# Nanobody variants against a bacterial NO VEIN C-terminal domain protein

Our target is a bacterial protein, Protein NO VEIN C-terminal domain-containing protein.

Here is the target sequence: MRPDGGYVIEIKGVADNGATDAAYYNPRSIHVAKAQASREGSTIKLYIELRDVNYPGSHYVLSYDPKTDQLNGTYYQAVAKETYEIFFERMK

And here is the starting nanobody, numbered sequentially along the chain: QLQLVESGGGLVQAGGSLRLSCTASGSFYNMGWFRQGPGKEREFVAVINMETGSPYYVDSVKGRFTISRDNAKNTLYLQMNSLKSEDTAVYYCAAETIPERGYRYWGKGTRVTVSS

In silico complex, binder last:
């Protein structure tokens, strides 16, 4: 969850090729057009692209930080054409 | 000028109920409630989409709190039932105009104290 707005990513599974089964909520379910996990060195990366009403290719570019158990990176807001620095924390 | 004004805070016994209100001076995409307990960081509580009425709640308040809106009055509500001492906090109304940009509009807060 992004604590600055309650936006939620759910990772349901990751295939061997990195194709990711993901869901996204704000607060309704938003269609995930593409989700891809990858590794750059020791760092796990995650790309999530949203395509829905008001989401014309908006996307996250994220890196997993095992020290904080957070996903850190950017969100591209495709309507405003703006990029935000953001993070997700694990929900409990 | 976009403004948010909360009301409805107070002292209530555990197990009791309280209804918070937030009057907005303009239109927003999502409105929500955050809270800050003593010695804690501000935390997200609930959000509602102002067009559809679709809500989301953190697990700690699901089934006890209900977020709603009245578009005719431009007002956001939080009905808080089965209150616990852990719910003691300053409650903030907040709003966003552009989704996923983050909440940029904030009220001054209303204090809720839950006594045992």
């Amino acid at each position: 969850m992004r604590p600055d707005g309650g936006y939620v990513i759910e990772i349901k599974g990751v295939a061997d090729n990195g194709a990711t089964d993901a869901a996204y909520y704000n607060p309704r379910s938003i269609h995930v057009a593409k989700a891809q996990a990858s590794r750059e060195g020791s760092t796990i990366k995650l790309y999530i692209e949203l395509r829905d009403v008001n989401y014309p290719g908006s996307h996250y570019v994220l890196s997993y930080d095992p020290k904080t158990d957070q996903l850190n990176g950017t969100y591209y807001q495709a309507v405003a054409k703006e990029t935000y620095e953001i993070f997700f924390e694990r929900m409990k | 000028q976009l403004q948010l004004v909360e009301s409805g805070g107070g002292l209530v016994q555990a197990g009791g109920s309280l209804r918070l209100s937030c009057t907005a001076s303009g239109s927003f995409y999502n409105m929500g409630w955050f809270r800050q307990g003593p010695g804690k960081e501000r935390e997200f509580v609930a959000v509602i989409n102002m067009e559809t009425g679709s809500p989301y709640y953190v697990d700690s308040v699901k089934g006890r709190f209900t977020i709603s809106r009245d578009n005719a009055k431009n007002t956001l509500y939080l009905q808080m039932n089965s209150l616990k001492s852990e719910d003691t906090a300053v409650y903030y109304c907040a709003a966003e105009t552009i989704p996923e940009r983050g909440y940029r509009y904030w009220g001054k807060g209303t204090r809720v104290t839950v006594s045992s």

All structures and effects of mutations come from a computer model's assessment of the interface, not from measurements.

## Round 1: T52D/P55T

We begin in the binder's CDR2 loop, with T52D/P55T. T52 has no consistent partner on the target, and P55 only grazes the target's P27.

This variant is predicted to bind far more tightly, and it becomes the best design so far. D52 forms a salt bridge with the target's R28, while T55 stays at the margin and binder G102 loses a backbone hydrogen bond to target Y7. The new charge pair is a plausible explanation, but the mutations arrive together, so we cannot credit either alone.

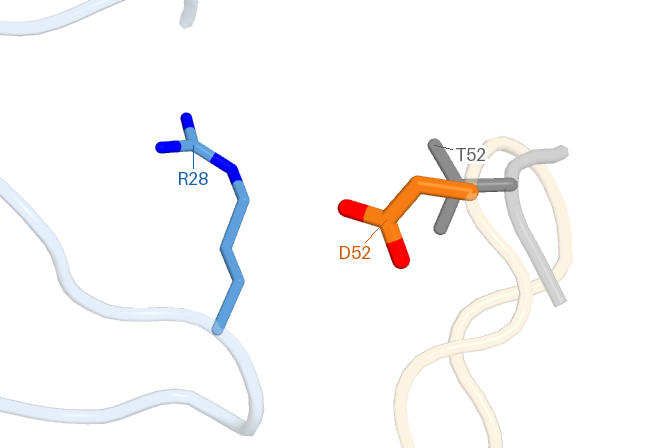
T52D beside target R28, with the old side chain in gray, the new one in orange and the target in blue. Only one of the repeated predictions is pictured each time, with dashes for its possible hydrogen bonds; only those that persist from model to model count as bonds in the text.

## Round 2: N49T/Y103R

Now consider N49T/Y103R. The binder's N49, in CDR2, rests against target P27, and its Y103, in CDR3, lies over target G5.

The modelled interaction gets much weaker, so we keep neither mutation. The nanobody cannot be placed reliably, which leaves no new contacts to inspect. A branched threonine may fit poorly against the proline, or arginine's charge may be unwelcome where a ring used to lie.

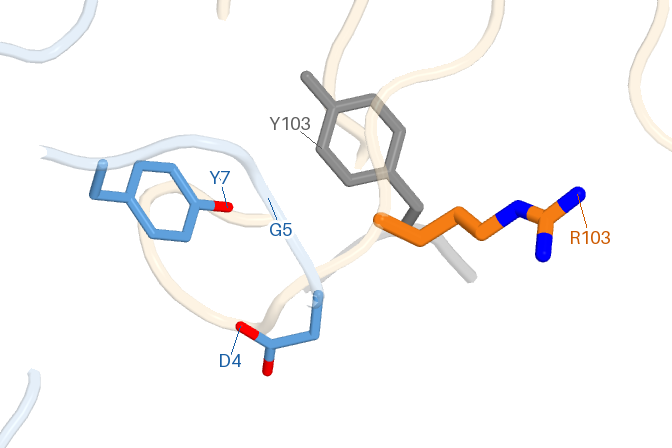
Y103R with target residues D4, G5 and Y7.

## Round 3: R101W

R101W changes a CDR3 arginine that pairs with the target's E82 and leans against its Y84.

We can expect a much weaker binder, and the arginine stays. Tryptophan still meets Y84 but cannot make the salt bridge. Nearby, binder I98 loses target Q77, and binder E100 loses its backbone hydrogen bond to target R2. Contact with the ring is apparently not enough, and the bulkier side chain may also shift the loop.

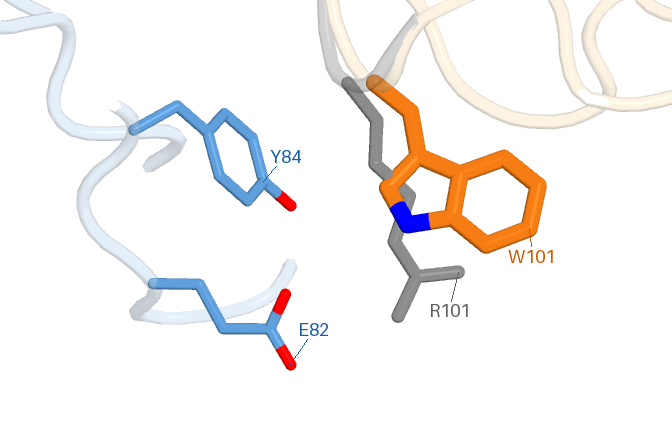
R101W with target residues E82 and Y84.

## Round 4: S54T/R101Y

S54T/R101Y puts tyrosine in place of that same arginine beside target E82 and Y84. It also adds a methyl group to a CDR2 serine that touches target R28.

The pair is predicted to be deleterious and is set aside. T54 contacts target P27 as well as R28, while Y101 sits against target A80 instead of E82 and Y84. The salt bridge from binder D52 disappears too. Lost charge pairing could explain the decline, though we cannot divide the blame between the mutations.

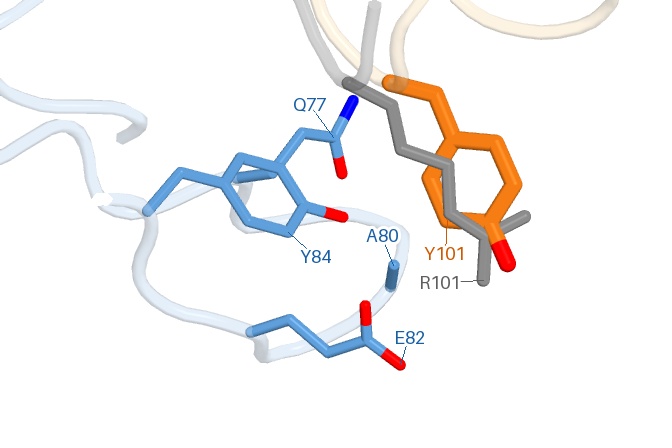
R101Y with target residues Q77, A80, E82 and Y84.

## Round 5: D52Y/E96G

With D52Y/E96G, we replace two of the binder's acids. D52 pairs with target R28, and E96, early in CDR3, lies against target Y7 and hydrogen-bonds to it.

Predicted binding is far weaker, and both acids remain. No trustworthy arrangement of the complex emerges, so we can only reason from chemistry. Tyrosine lacks the charge that complements arginine, while glycine offers Y7 no side chain and may loosen the loop.

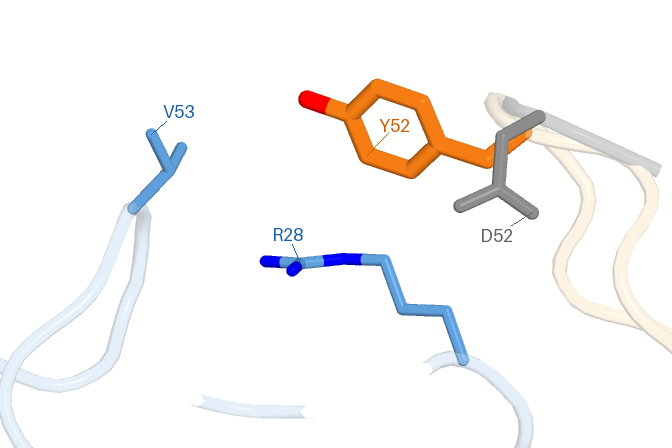
D52Y, overlaid on the earlier design's pose, with target residues R28 and V53.

## Round 6: F28A

Let's move to CDR1. F28A trims away a phenylalanine ring that makes no lasting contact with the target.

The mutation is predicted to be beneficial, and it joins T52D/P55T in the best design so far. Alanine has no steady partner either, although binder G102 regains its backbone hydrogen bond to target Y7. Nothing at the mutated site explains the gain, which may reflect an indirect change in how the loops settle.

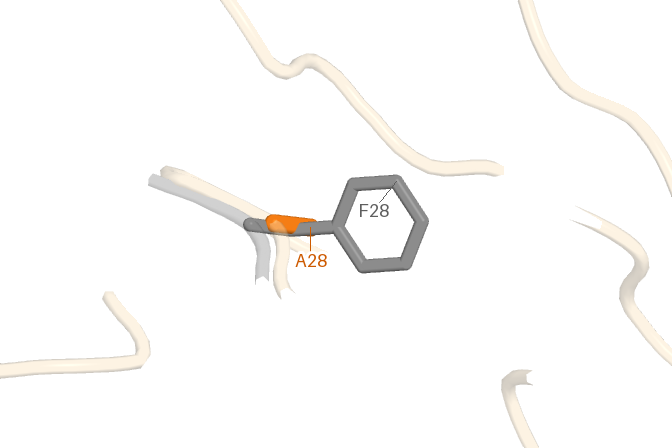
F28A, with no target residue near enough to be drawn.

## Round 7: Y29F

Next door, Y29F removes the hydroxyl from a binder tyrosine that just brushes the target's N26, N54 and Y55.

The predicted effect is neutral, so the best design so far keeps its tyrosine. Phenylalanine skims the same residues, which suggests that the hydroxyl contributes little here.

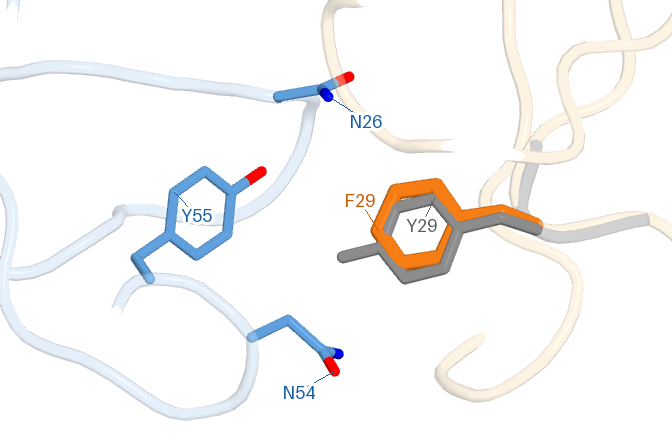
Y29F with target residues N26, N54 and Y55.

## Round 8: Y29F/Y103P

Y29F/Y103P combines that mutation with a proline in CDR3. Going in, binder Y29 lightly touches target N26, N54 and Y55, and binder Y103 covers target G5.

The modelled interaction gets stronger, and we carry both mutations forward. F29 keeps its glancing contacts, and P103 only just reaches target D4. Target P27 changes partners, from the binder's V47 and N49 to its S54 and Y56.

Because Y29F alone is neutral, the proline probably drives the gain, perhaps with help from F29. It has so little contact that it may act by restricting the backbone of CDR3.

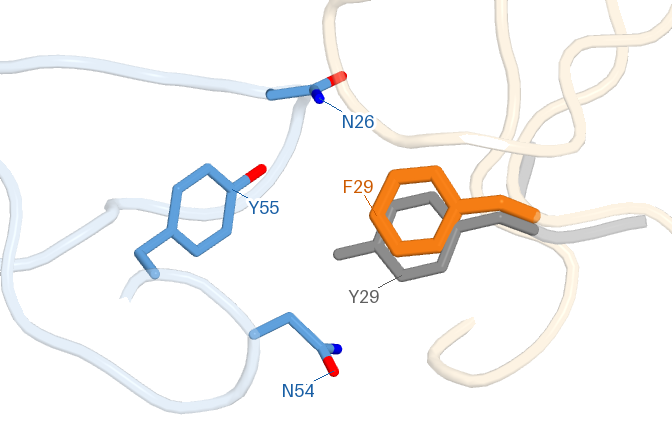
The Y29F mutation of this pair, beside target N26, N54 and Y55.

## Round 9: S54Y

Back in CDR2, S54Y enlarges a serine that sits against target P27 and R28 and hydrogen-bonds to the backbone of R28.

This variant is expected to bind about as well, and we stay with serine. Tyrosine touches the same residues without the hydrogen bond. Perhaps its larger surface compensates, or perhaps that bond is worth little.

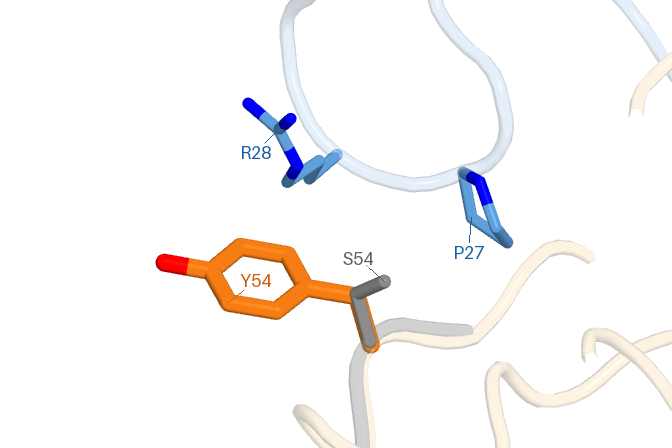
S54Y with target residues P27 and R28.

## Round 10: F29N/R101I

What about F29N/R101I? Binder F29 lies at the fringe of target N26, N54 and Y55. Binder R101 has its salt bridge to target E82, and it both touches and hydrogen-bonds to target Y84.

The result is predicted to bind more weakly, so neither mutation is kept. N29 finds no regular partner, and I101 retains only the nonpolar contact with Y84. Losing arginine's polar interactions is a likely cost, though removing the CDR1 ring may contribute.

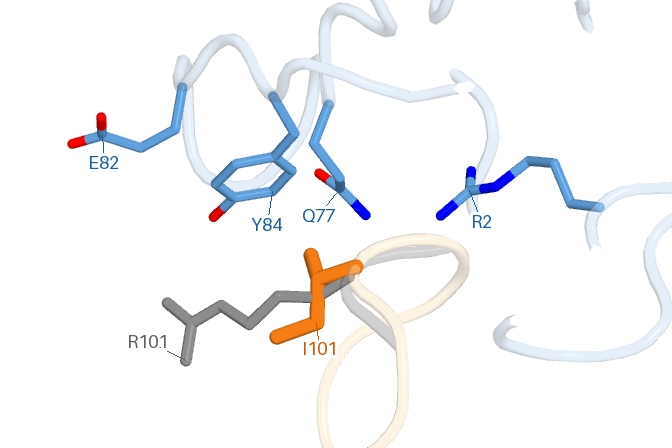
R101I with target residues R2, Q77, E82 and Y84.

## Round 11: E100Y/R101W

E100Y/R101W places aromatic rings side by side in CDR3. Binder E100 nestles among target Y7, Y24, N26, Y55 and Y75, with hydrogen bonds to Y24, N26 and Y55, and from its backbone to target R2. Its neighbour R101 engages target E82 and Y84.

Together, these mutations are predicted to be strongly deleterious, and we drop them. The model finds no dependable binding position. R101W was already very costly alone in an earlier background, so we cannot isolate E100Y, but a large ring would plausibly crowd a pocket whose hydrogen-bond donors suit a carboxylate.

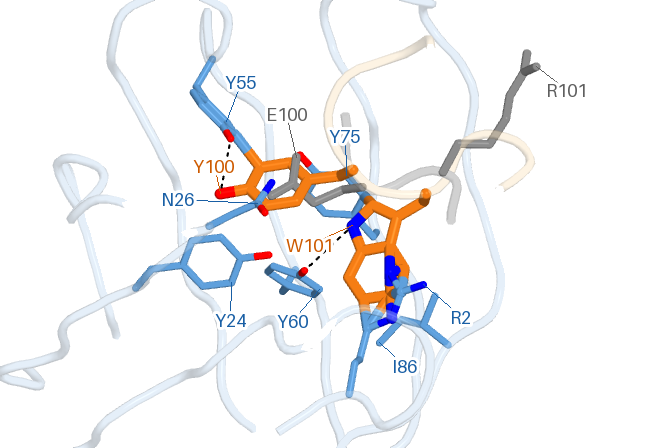
E100Y/R101W with target residues including R2, Y24, N26, Y55 and Y75.

## Round 12: P99T

One step back along CDR3, P99T replaces a proline whose backbone hydrogen-bonds to target Q77.

The variant is expected to be a far weaker binder, so proline stays. Threonine preserves the backbone bond and even adds a side-chain hydrogen bond to Q77. Yet binder D52 and R101 lose their salt bridges, and binder Y56 loses target M1. Proline probably holds a loop shape that the wider interface depends on, and a local hydrogen bond does not seem to make up for it.

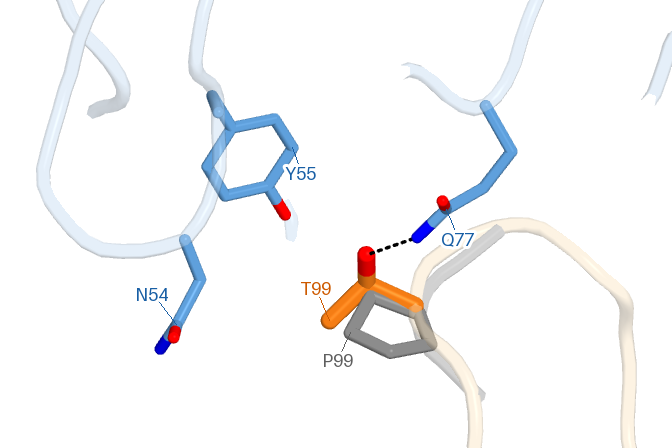
P99T with target residues N54, Y55 and Q77.

## Round 13: R101K/G102D

R101K/G102D exchanges one positive side chain for another and puts an acid beside it. Beforehand, R101 contacts target E82 and Y84, and the backbone of G102 bonds to target Y7.

Modelled binding weakens sharply, and the pair is discarded. K101 still forms a salt bridge with E82 and touches target A80, while D102 lies against Y84 and directs its backbone hydrogen bond there. In CDR2, D52 and S54 lose their polar bonds to target R28.

So a positive charge at binder position 101 does not suffice in this pair. Lysine may lack the right shape, or the loop may need glycine's backbone freedom.

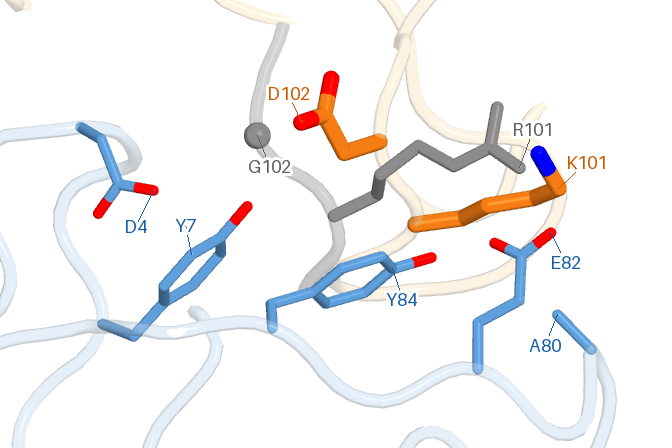
R101K/G102D with target residues D4, Y7, A80, E82 and Y84.

## Round 14: E100G/P103F

In E100G/P103F, the binder glutamate in the target's tyrosine-lined pocket becomes glycine, and the proline at the edge of target D4 becomes phenylalanine.

This combination is predicted to bind more weakly and goes no further. G100 keeps the backbone bond to target R2 but leaves the pocket empty. F103 lies on target G5, as tyrosine once did. The vacant pocket, the missing proline or both could be responsible.

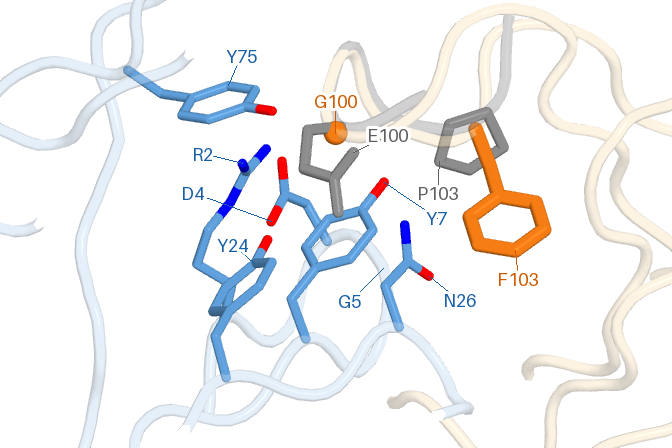
E100G/P103F with target residues R2, D4, G5, Y7, Y24, N26 and Y75.

## Round 15: Y56E

Just beyond CDR2, Y56E puts a charge in place of a ring that spreads across the target's M1, G6, V8, P27 and M91.

The modelled interaction is essentially unchanged, and the best design so far stands. E56 retains only M1 and V8, and binder D52 loses its salt bridge. Meanwhile, binder F29 settles against target N26, and binder F44 against target M1. These adjustments may offset the losses, and they suggest that neither the ring nor that salt bridge is indispensable.

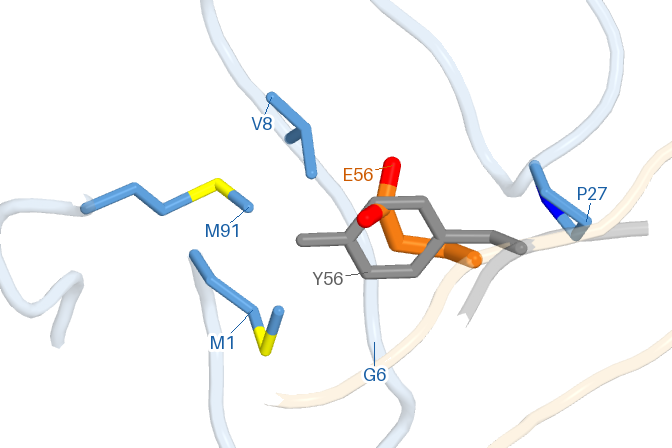
Y56E with target residues M1, G6, V8, P27 and M91.

## Round 16: E100D/P103Y

E100D/P103Y shortens the binder acid that hydrogen-bonds to target Y24, N26 and Y55. It also restores tyrosine where proline grazes target D4.

The prediction is for weaker binding, so we adopt neither mutation. D100 keeps all of glutamate's partners, Y103 returns to target G5, and binder S54 loses its hydrogen bond to target R28. Losing the proline is an explanation consistent with round 8, although the shorter acid might also make its bonds with poorer geometry.

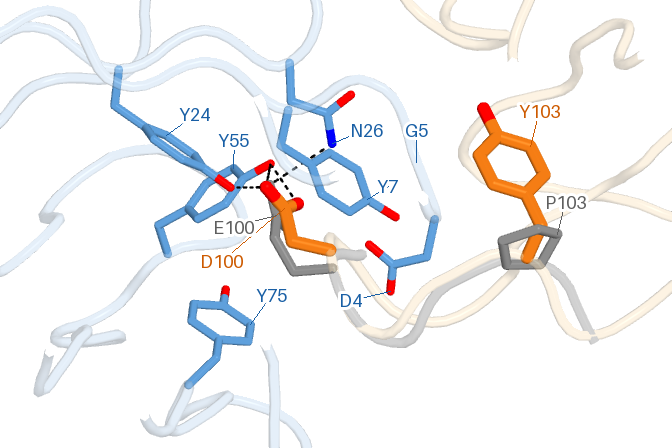
E100D/P103Y with target residues D4, G5, Y7, Y24, N26, Y55 and Y75.

## The best design and what the target wants

The best design overall comes from round 8 and carries F28A/Y29F/T52D/P55T/Y103P. It is predicted to bind far more tightly than the starting nanobody, and its interface is modelled with confidence.

Here is its sequence: QLQLVESGGGLVQAGGSLRLSCTASGSAFNMGWFRQGPGKEREFVAVINMEDGSTYYVDSVKGRFTISRDNAKNTLYLQMNSLKSEDTAVYYCAAETIPERGPRYWGKGTRVTVSS

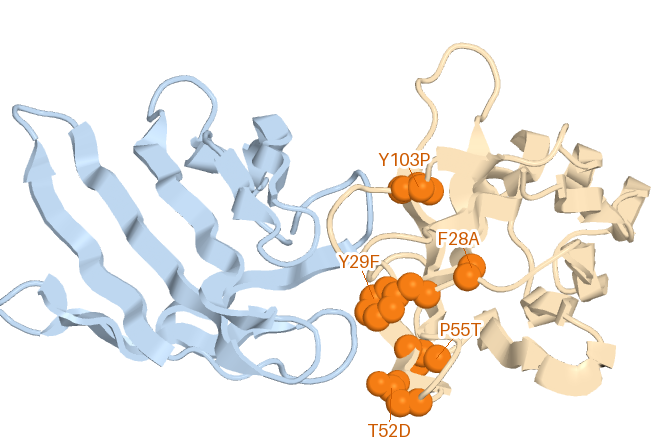
The whole final complex, with the target in pale blue, the binder in pale orange and the side chains that differ from the start as orange spheres.

So what do the predictions favor? Above all, they favor a CDR3 with well-placed charges: E100 in the target's tyrosine-lined pocket, E96 against target Y7, and R101 spanning target E82 and Y84. The case for arginine is the most direct, since those acids are only mutated alongside other residues. Loop shape seems to matter too, with proline clearly preferred at binder position 99, probably at 103, and glycine possibly at 102.

Around that core, the predictions lean toward an acid at binder position 52, facing target R28, and prefer alanine to phenylalanine at binder position 28. The binder is more forgiving at 29, 54 and 56, which accept phenylalanine or tyrosine, serine or tyrosine, and tyrosine or glutamate, respectively.

The predictions argue against aromatic or hydrophobic replacements for the binder's R101, against stripping the acids from CDR3, and against giving up its prolines, even for an extra local contact.